The target is a bacterial group 1 truncated hemoglobin: MSKLFEKIGGRDAVNAAVDVFYNRVLADTRIKHFFEGIDMAAQRRKQIMFLTYAFGGPNTYDGKGMREAHEALVAQGLSDEHFDAVVENLGATLQELGVADELIQEAAAIAESTRLDVLLK

The starting nanobody, numbered sequentially along its chain, is: QVQLQESGGGLVQAGGSLRLSCTTSGFTSGFYAMSWFRQAPGEEREFVGAISYSGSSTDYADSVKGRFTISRDNAKNTFYLQMNSLKTEDTAVYYCARSFGFNDPDGPDVWGQGTQVTVSS

Predicted starting complex, target first:
């Protein structure tokens, strides 16, 4: 368990953040269509996994799995602007929840590290 | 301490050009969107434009589209507003601002002191 995950509030922080994050993303007209779908539980689970990783949580990064999961989205036009919007919404979520700026920057850097795999670059 | 400082304001004739700069101190410009706002006397502060943290997305108010360009140089922690084809209605105090997203409903969390732009006929 990373020091960041402990400082940011662990599993409780992920649970507090997931619905705030999802609501912000669905309100963001740049990206909401990548997050809309008929399987709301599966989508929420994907957001929990993402937030857990970005918070420095105990899950293992799977670059190959990340690339495979995003192939269809990249074919639909997922690009740098959409990736930027997701990281911006992550930051806004953590700010709304009162997370200290230094911790927000650490989480954003972890999320940024996935850019090349997410965008198939 | 986190600070934003605008510069480059002044008096310019209608039809002319001016470039404003915004420098940051006390933080890196890492994962923040940056934006420009303006305020004429007796008016509400008005959005001018914004740029995403990587620079991949920009947005502009309709009143300035095609005339104003926002850019950033993250290595220098500096943001720019290039203003062309200036009109007397562009006269205002111009502010740079920091947020996690440029269409974040909570708005910017750090503001500059402002720089006066006066466009004469």
């Amino acid at each position: 368990m990373s020091k960041l995950f402990e400082k940011i509030g662990g599993r409780d922080a992920v649970n507090a953040a997931v619905d705030v994050f999802y609501n912000r993303v669905l309100a963001d007209t740049r990206i909401k269509h990548f997050f809309e779908g008929i399987d709301m539980a599966a989508q929420r689970r994907k957001q929990i996994m993402f937030l857990t990783y970005a918070f420095g949580g105990p899950n293992t990064y799977d670059g190959k799995g990340m690339r495979e999961a995003h192939e269809a989205l990249v074919a639909q036009g997922l690009s740098d602007e959409h990736f930027d919007a997701v990281v911006e919404n992550l930051g806004a979520t953590l700010q709304e929840l009162g997370v200290a700026d230094e911790l927000i920057q650490e989480a954003a850097a972890i999320a940024e590290s996935t850019r090349l795999d997410v965008l198939l670059k | 301490q986190v600070q934003l400082q605008e510069s480059g304001g002044g008096l310019v004739q209608a039809g002319g050009s001016l470039r404003l700069s915004c420098t940051t101190s006390g933080f890196t410009s890492g994962f923040y969107a940056m934006s420009w706002f303006r305020q004429a006397p007796g008016e509400e502060r008005e959005f001018v434009g914004a740029i995403s943290y990587s620079g991949s997305s920009t947005d502009y108010a309709d009143s300035v589209k095609g005339r104003f360009t926002i850019s950033r140089d993250n290595a220098k922690n500096t943001f720019y507003l290039q203003m062309n084809s200036l009109k007397t209605e562009d006269t205002a105090v111009y502010y740079c601002a920091r947020s996690f997203g440029f269409n974040d409903p909570d708005g910017p969390d750090v503001w500059g002191q402002g720089t006066q732009v006066t466009v004469s006929s």

All structures and outcomes here are computed predictions, not measurements.

Q: How does Y32H/S52H/Y53I/F100A, spanning all three binder CDRs, compare with the start?

A: It ranks far lower, with no reliable placement on the target. Among the side chains removed, Tyr53 hydrogen-bonds to target Glu112 and Arg115, and Phe100 covers target Gly91, Ala92, Gln95 and Ile104. The blame cannot be divided.

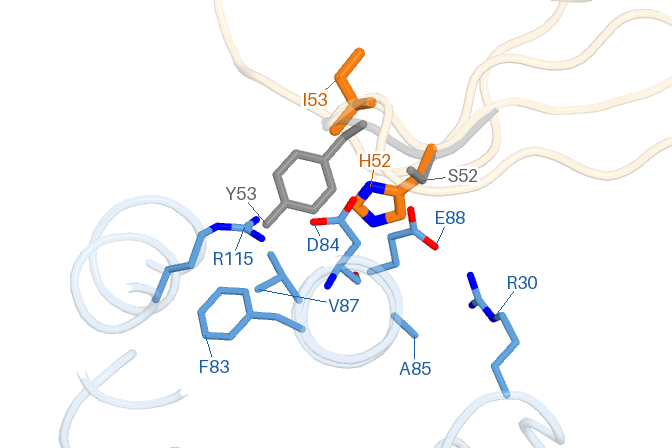
Y53I/S52H overlaid on the earlier pose near target Asp84 and Arg115, with old side chains gray, new ones orange and target residues blue. Here and below, any dashes link polar atoms that lie close in one sampled model; the discussion ignores those that don't recur across predictions.

Q: What about F31I/F102A, in CDR1 and CDR3?

A: It ranks lower, and its position is uncertain. The original rings rest against the target, Phe31 on Ala108, Ala109 and Glu112, and Phe102 on Arg30. Smaller replacements may cover these surfaces less well.

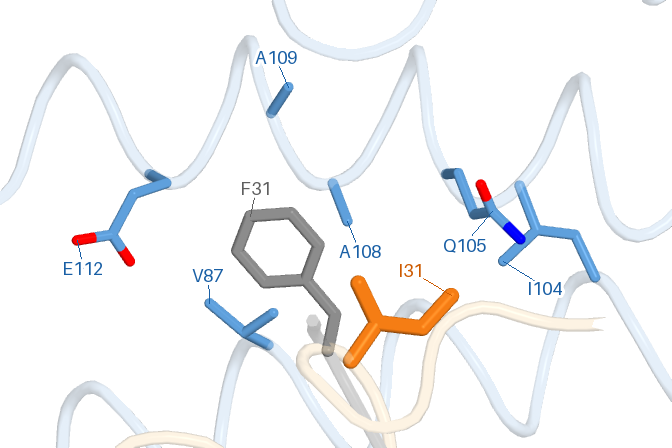
F31I beside target Ala108, Ala109 and Glu112.

Q: Where does Y32R/F102L land?

A: About level, so the start remains the working design. Arg32 trades hydrogen bonds to target Asp101 and Gln105 for a salt bridge with that aspartate. Leu102 only grazes target Arg30, and binder Asp104 loses its salt bridge to target Arg24. Gains and losses may cancel.

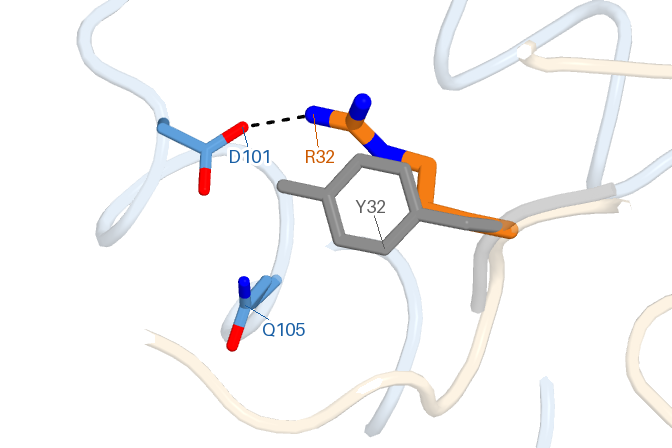
Y32R with target Asp101 and Gln105.

Q: Suppose the change is Y53W/F100Y, in CDR2 and CDR3?

A: The variant ranks far lower and has no dependable pose. Tryptophan is bulkier than Tyr53 and lacks its hydroxyl, which could disrupt the bonds to target Glu112 and Arg115, though this round isolates neither change.

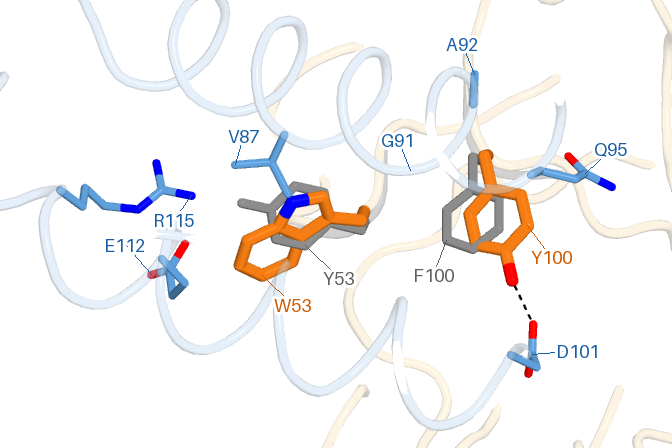
Y53W/F100Y among target Gln95, Glu112 and Arg115.

Q: What does F100N/G101A do in CDR3?

A: It ranks far lower, leaving no trustworthy structure. Gly101 scarcely meets the target, whereas Phe100 lies over target Gly91 and Ala92. Small, polar asparagine probably covers that helix poorly, and alanine may also restrict the loop.

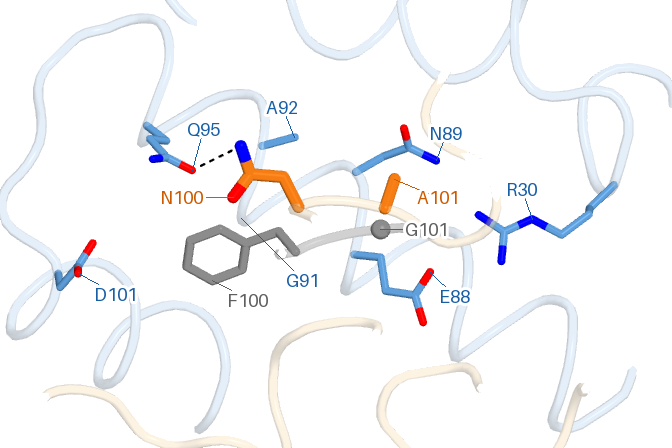
F100N/G101A near target Glu88, Gly91 and Ala92.

Q: And F100W/G101R, at the same positions?

A: This ranks higher and becomes the working design. Trp100 keeps the ring's contacts and adds a hydrogen bond to target Gln95. Arg101 extends over target Glu88, Asn89 and Ala92, bonding to the asparagine. The added contact may outweigh its nearness to positive target Arg24, which loses its salt bridge to binder Asp104.

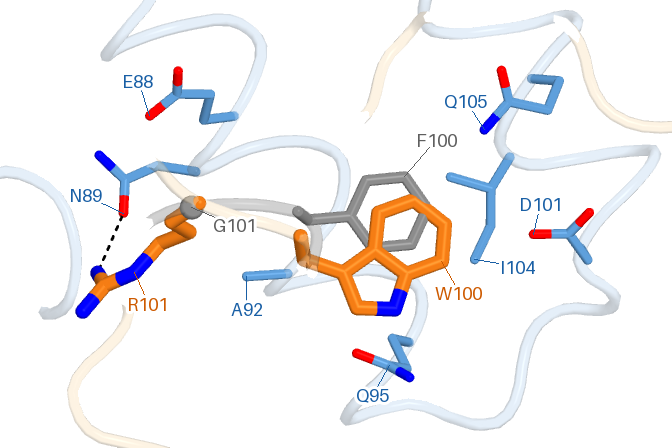
F100W/G101R with target Glu88, Asn89 and Gln95.

Q: How does S54L/F102T fare?

A: It ranks far lower, without a credible pose. In CDR2, leucine cannot reproduce Ser54's hydrogen bond to target Asp84, while threonine removes the ring lying against target Arg30. Either could contribute.

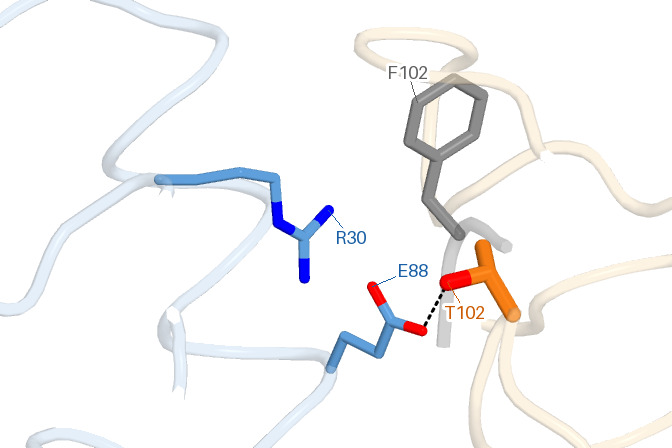
F102T beside target Arg30 and Glu88.

Q: What follows from S29F/W100F?

A: It ranks higher, and both changes carry forward. Phe29, in CDR1, makes no lasting target contact, and Phe100 covers the same patch as tryptophan without its hydrogen bond. Binder Phe31 gains a backbone bond to target Gln105, but the contacts do not clearly explain the result.

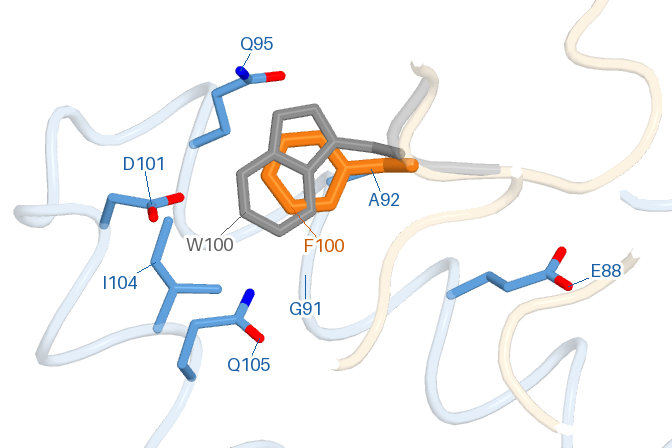
W100F over target Gly91, Ala92, Gln95 and Ile104.

Q: Where does Y53T/F100L/R101S/F102I stand?

A: It ranks far lower, and its placement is unresolved. Three aromatic rings disappear, along with the salt bridge Arg101 now makes to target Asp28. The smaller side chains plausibly cannot span the same surface.

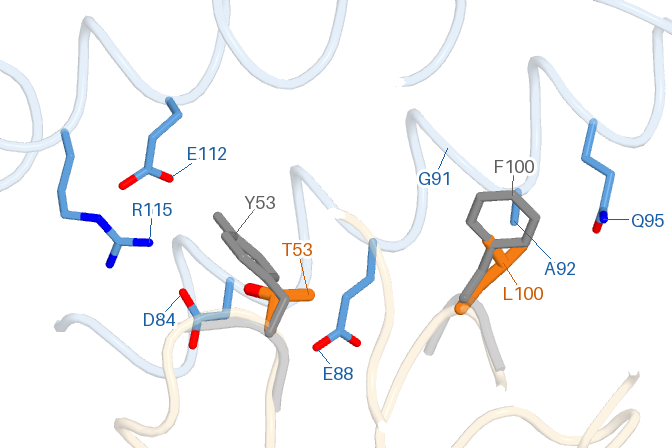
Y53T/F100L overlaid on the earlier pose near target Gly91, Glu112 and Arg115.

Q: What happens with Y32F/F100Y/R101Q/F102A?

A: It ranks far higher and is the new working design. Phe32 gives up a hydrogen bond to target Asp101, while Tyr100 retains the ring's packing and bonds to target Asp101 and Gln105. Binder Arg98 also gains a salt bridge with that aspartate.

Gln101 surrenders the salt bridge to target Asp28, but removes a positive charge near target Arg24 and Arg30 and hydrogen-bonds to the former. Ala102 keeps the backbone bond to target Glu88. Better polar matching is a likely reason, though the credit belongs to the whole set. F100Y and F102A each appeared in a lower-ranked variant, so their company seems to matter.

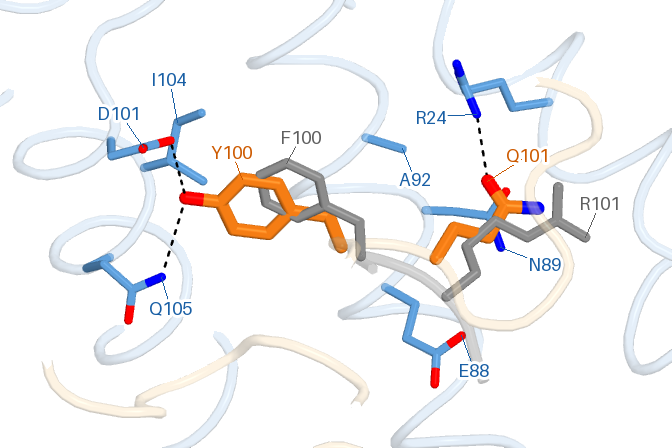
F100Y/R101Q with target Arg24, Asp101 and Gln105.

Q: How about F31M/Q101H?

A: This pair ranks far lower. Phe31 spans target Gln105, Ala108, Ala109 and Glu112, of which methionine keeps only Ala108, and binder Tyr100 loses its bond to target Gln105. His101 exchanges the bond to target Arg24 for bonds to target Asp28, Arg30 and Asn89, which apparently do not compensate.

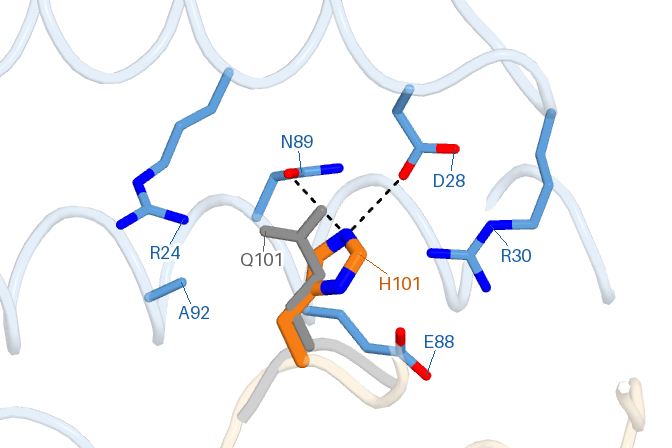
Q101H among target Arg24, Asp28, Arg30 and Asn89.

Q: What is the effect of S57R/N103P?

A: It ranks far lower, with no convincing pose. Ser57 sits against target Glu81, and Asn103 hydrogen-bonds to the target loop at Asp28 and Arg30. Proline lacks that amide side chain and may bend CDR3, while arginine may crowd CDR2.

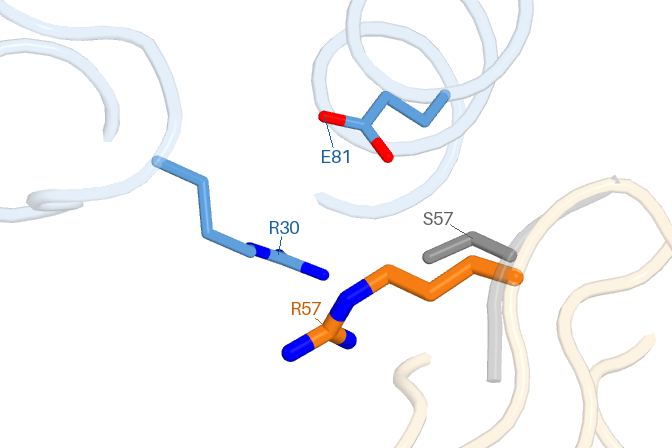
S57R with target Glu81 and Arg30.

Q: How does F31Y/F32H/S57G/D109R compare?

A: It ranks about the same and is not kept. Tyr31 preserves the phenylalanine's contacts, and His32 gains a bond to target Asp101. Gly57 only brushes target Glu81, Arg109 touches target Gln95 without the former hydrogen bond, and binder Arg98 loses its salt bridge. These exchanges seem to balance.

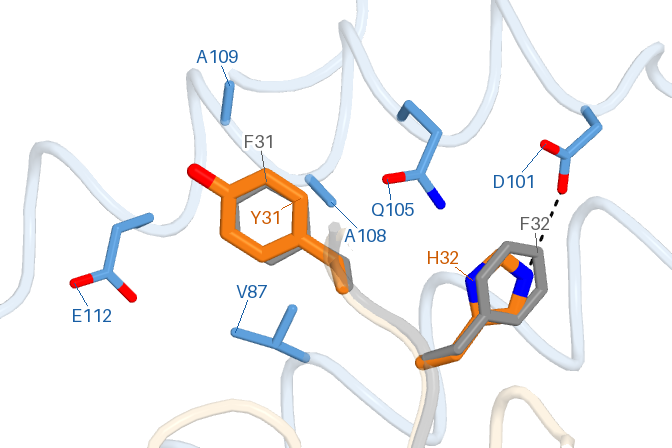
F31Y/F32H near target Asp101, Gln105 and Ala108.

Q: What comes of Y100G/D104L, both in CDR3?

A: The design ranks far lower. Glycine forfeits Tyr100's broad packing and both hydrogen bonds, and leucine abandons Asp104's salt bridge to target Arg24. Binder Asp106 takes over that bridge, suggesting that the missing ring is the larger cost.

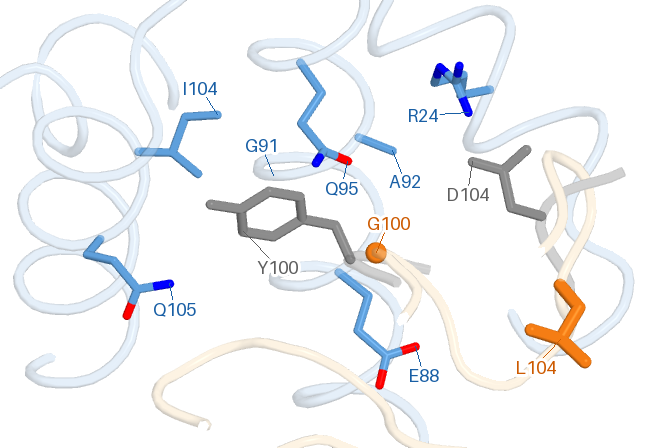
Y100G/D104L with target Arg24, Gly91 and Ile104.

Q: And S52D/S57E, in CDR2?

A: It ranks far lower and cannot be placed reliably. Ser52 hydrogen-bonds to target Asp84, and Ser57 adjoins target Glu81. Two new carboxylates would probably be repelled by this acidic stretch.

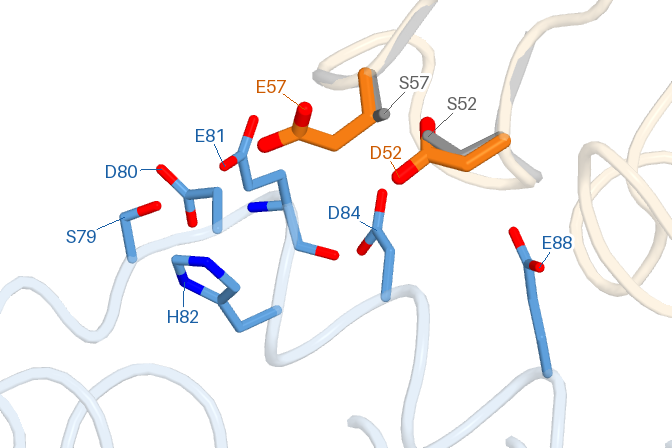
S52D/S57E overlaid on the earlier pose near target Asp80, Glu81 and Asp84.

Q: Where does Q101R/N103E leave the design?

A: It ranks lower. Arg101 regains the salt bridge to target Asp28, but replaces a hydrogen bond to target Arg24 with positive charge near both that residue and target Arg30. Glu103 loses the asparagine's bonds to the target loop. Both effects may count.

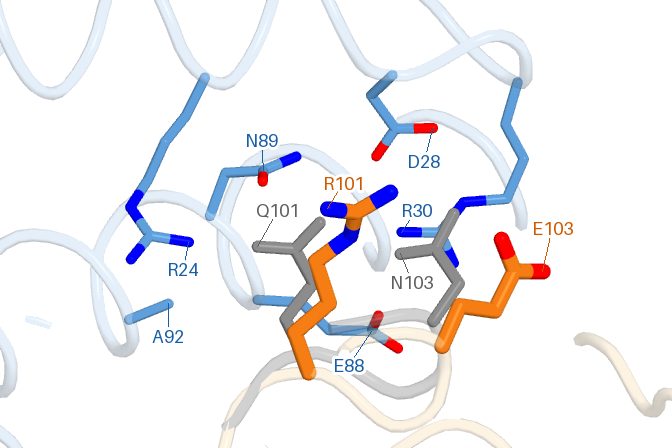
Q101R/N103E among target Arg24, Asp28 and Arg30.

The best design comes from round ten, carries S29F/Y32F/F100Y/G101Q/F102A and ranks far higher than the start: QVQLQESGGGLVQAGGSLRLSCTTSGFTFGFFAMSWFRQAPGEEREFVGAISYSGSSTDYADSVKGRFTISRDNAKNTFYLQMNSLKTEDTAVYYCARSYQANDPDGPDVWGQGTQVTVSS

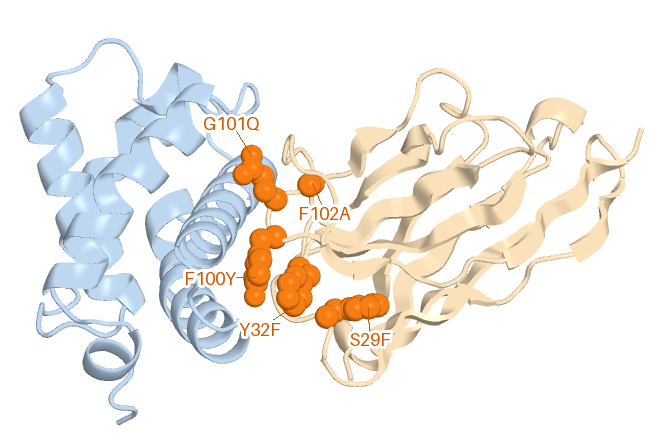
The final complex, with the target pale blue, the binder pale orange and side chains differing from the start as orange spheres.

The predictions favor three binder rings against the target's helices. Phe31, or perhaps tyrosine, covers target Ala108 and Ala109. Tyr53 reaches target Glu112 and Arg115. Tyr100 lies over target Gly91 and Ala92 while bonding to target Asp101 and Gln105.

Around these, they favor small hydrogen-bond donors at binder positions 52, 54 and 56, facing target Asp84, and neutral amides at 101 and 103, facing target Arg24, Asp28 and Arg30. Binder Arg98 and Asp104 supply opposite charges for target Asp101 and Arg24, respectively. Binder position 32 appears tolerant, and 102 can be small because it bonds through its backbone. The modelled outcomes argue against stripping the three rings, adding acids to CDR2, or replacing polar contacts with side chains that cannot make them.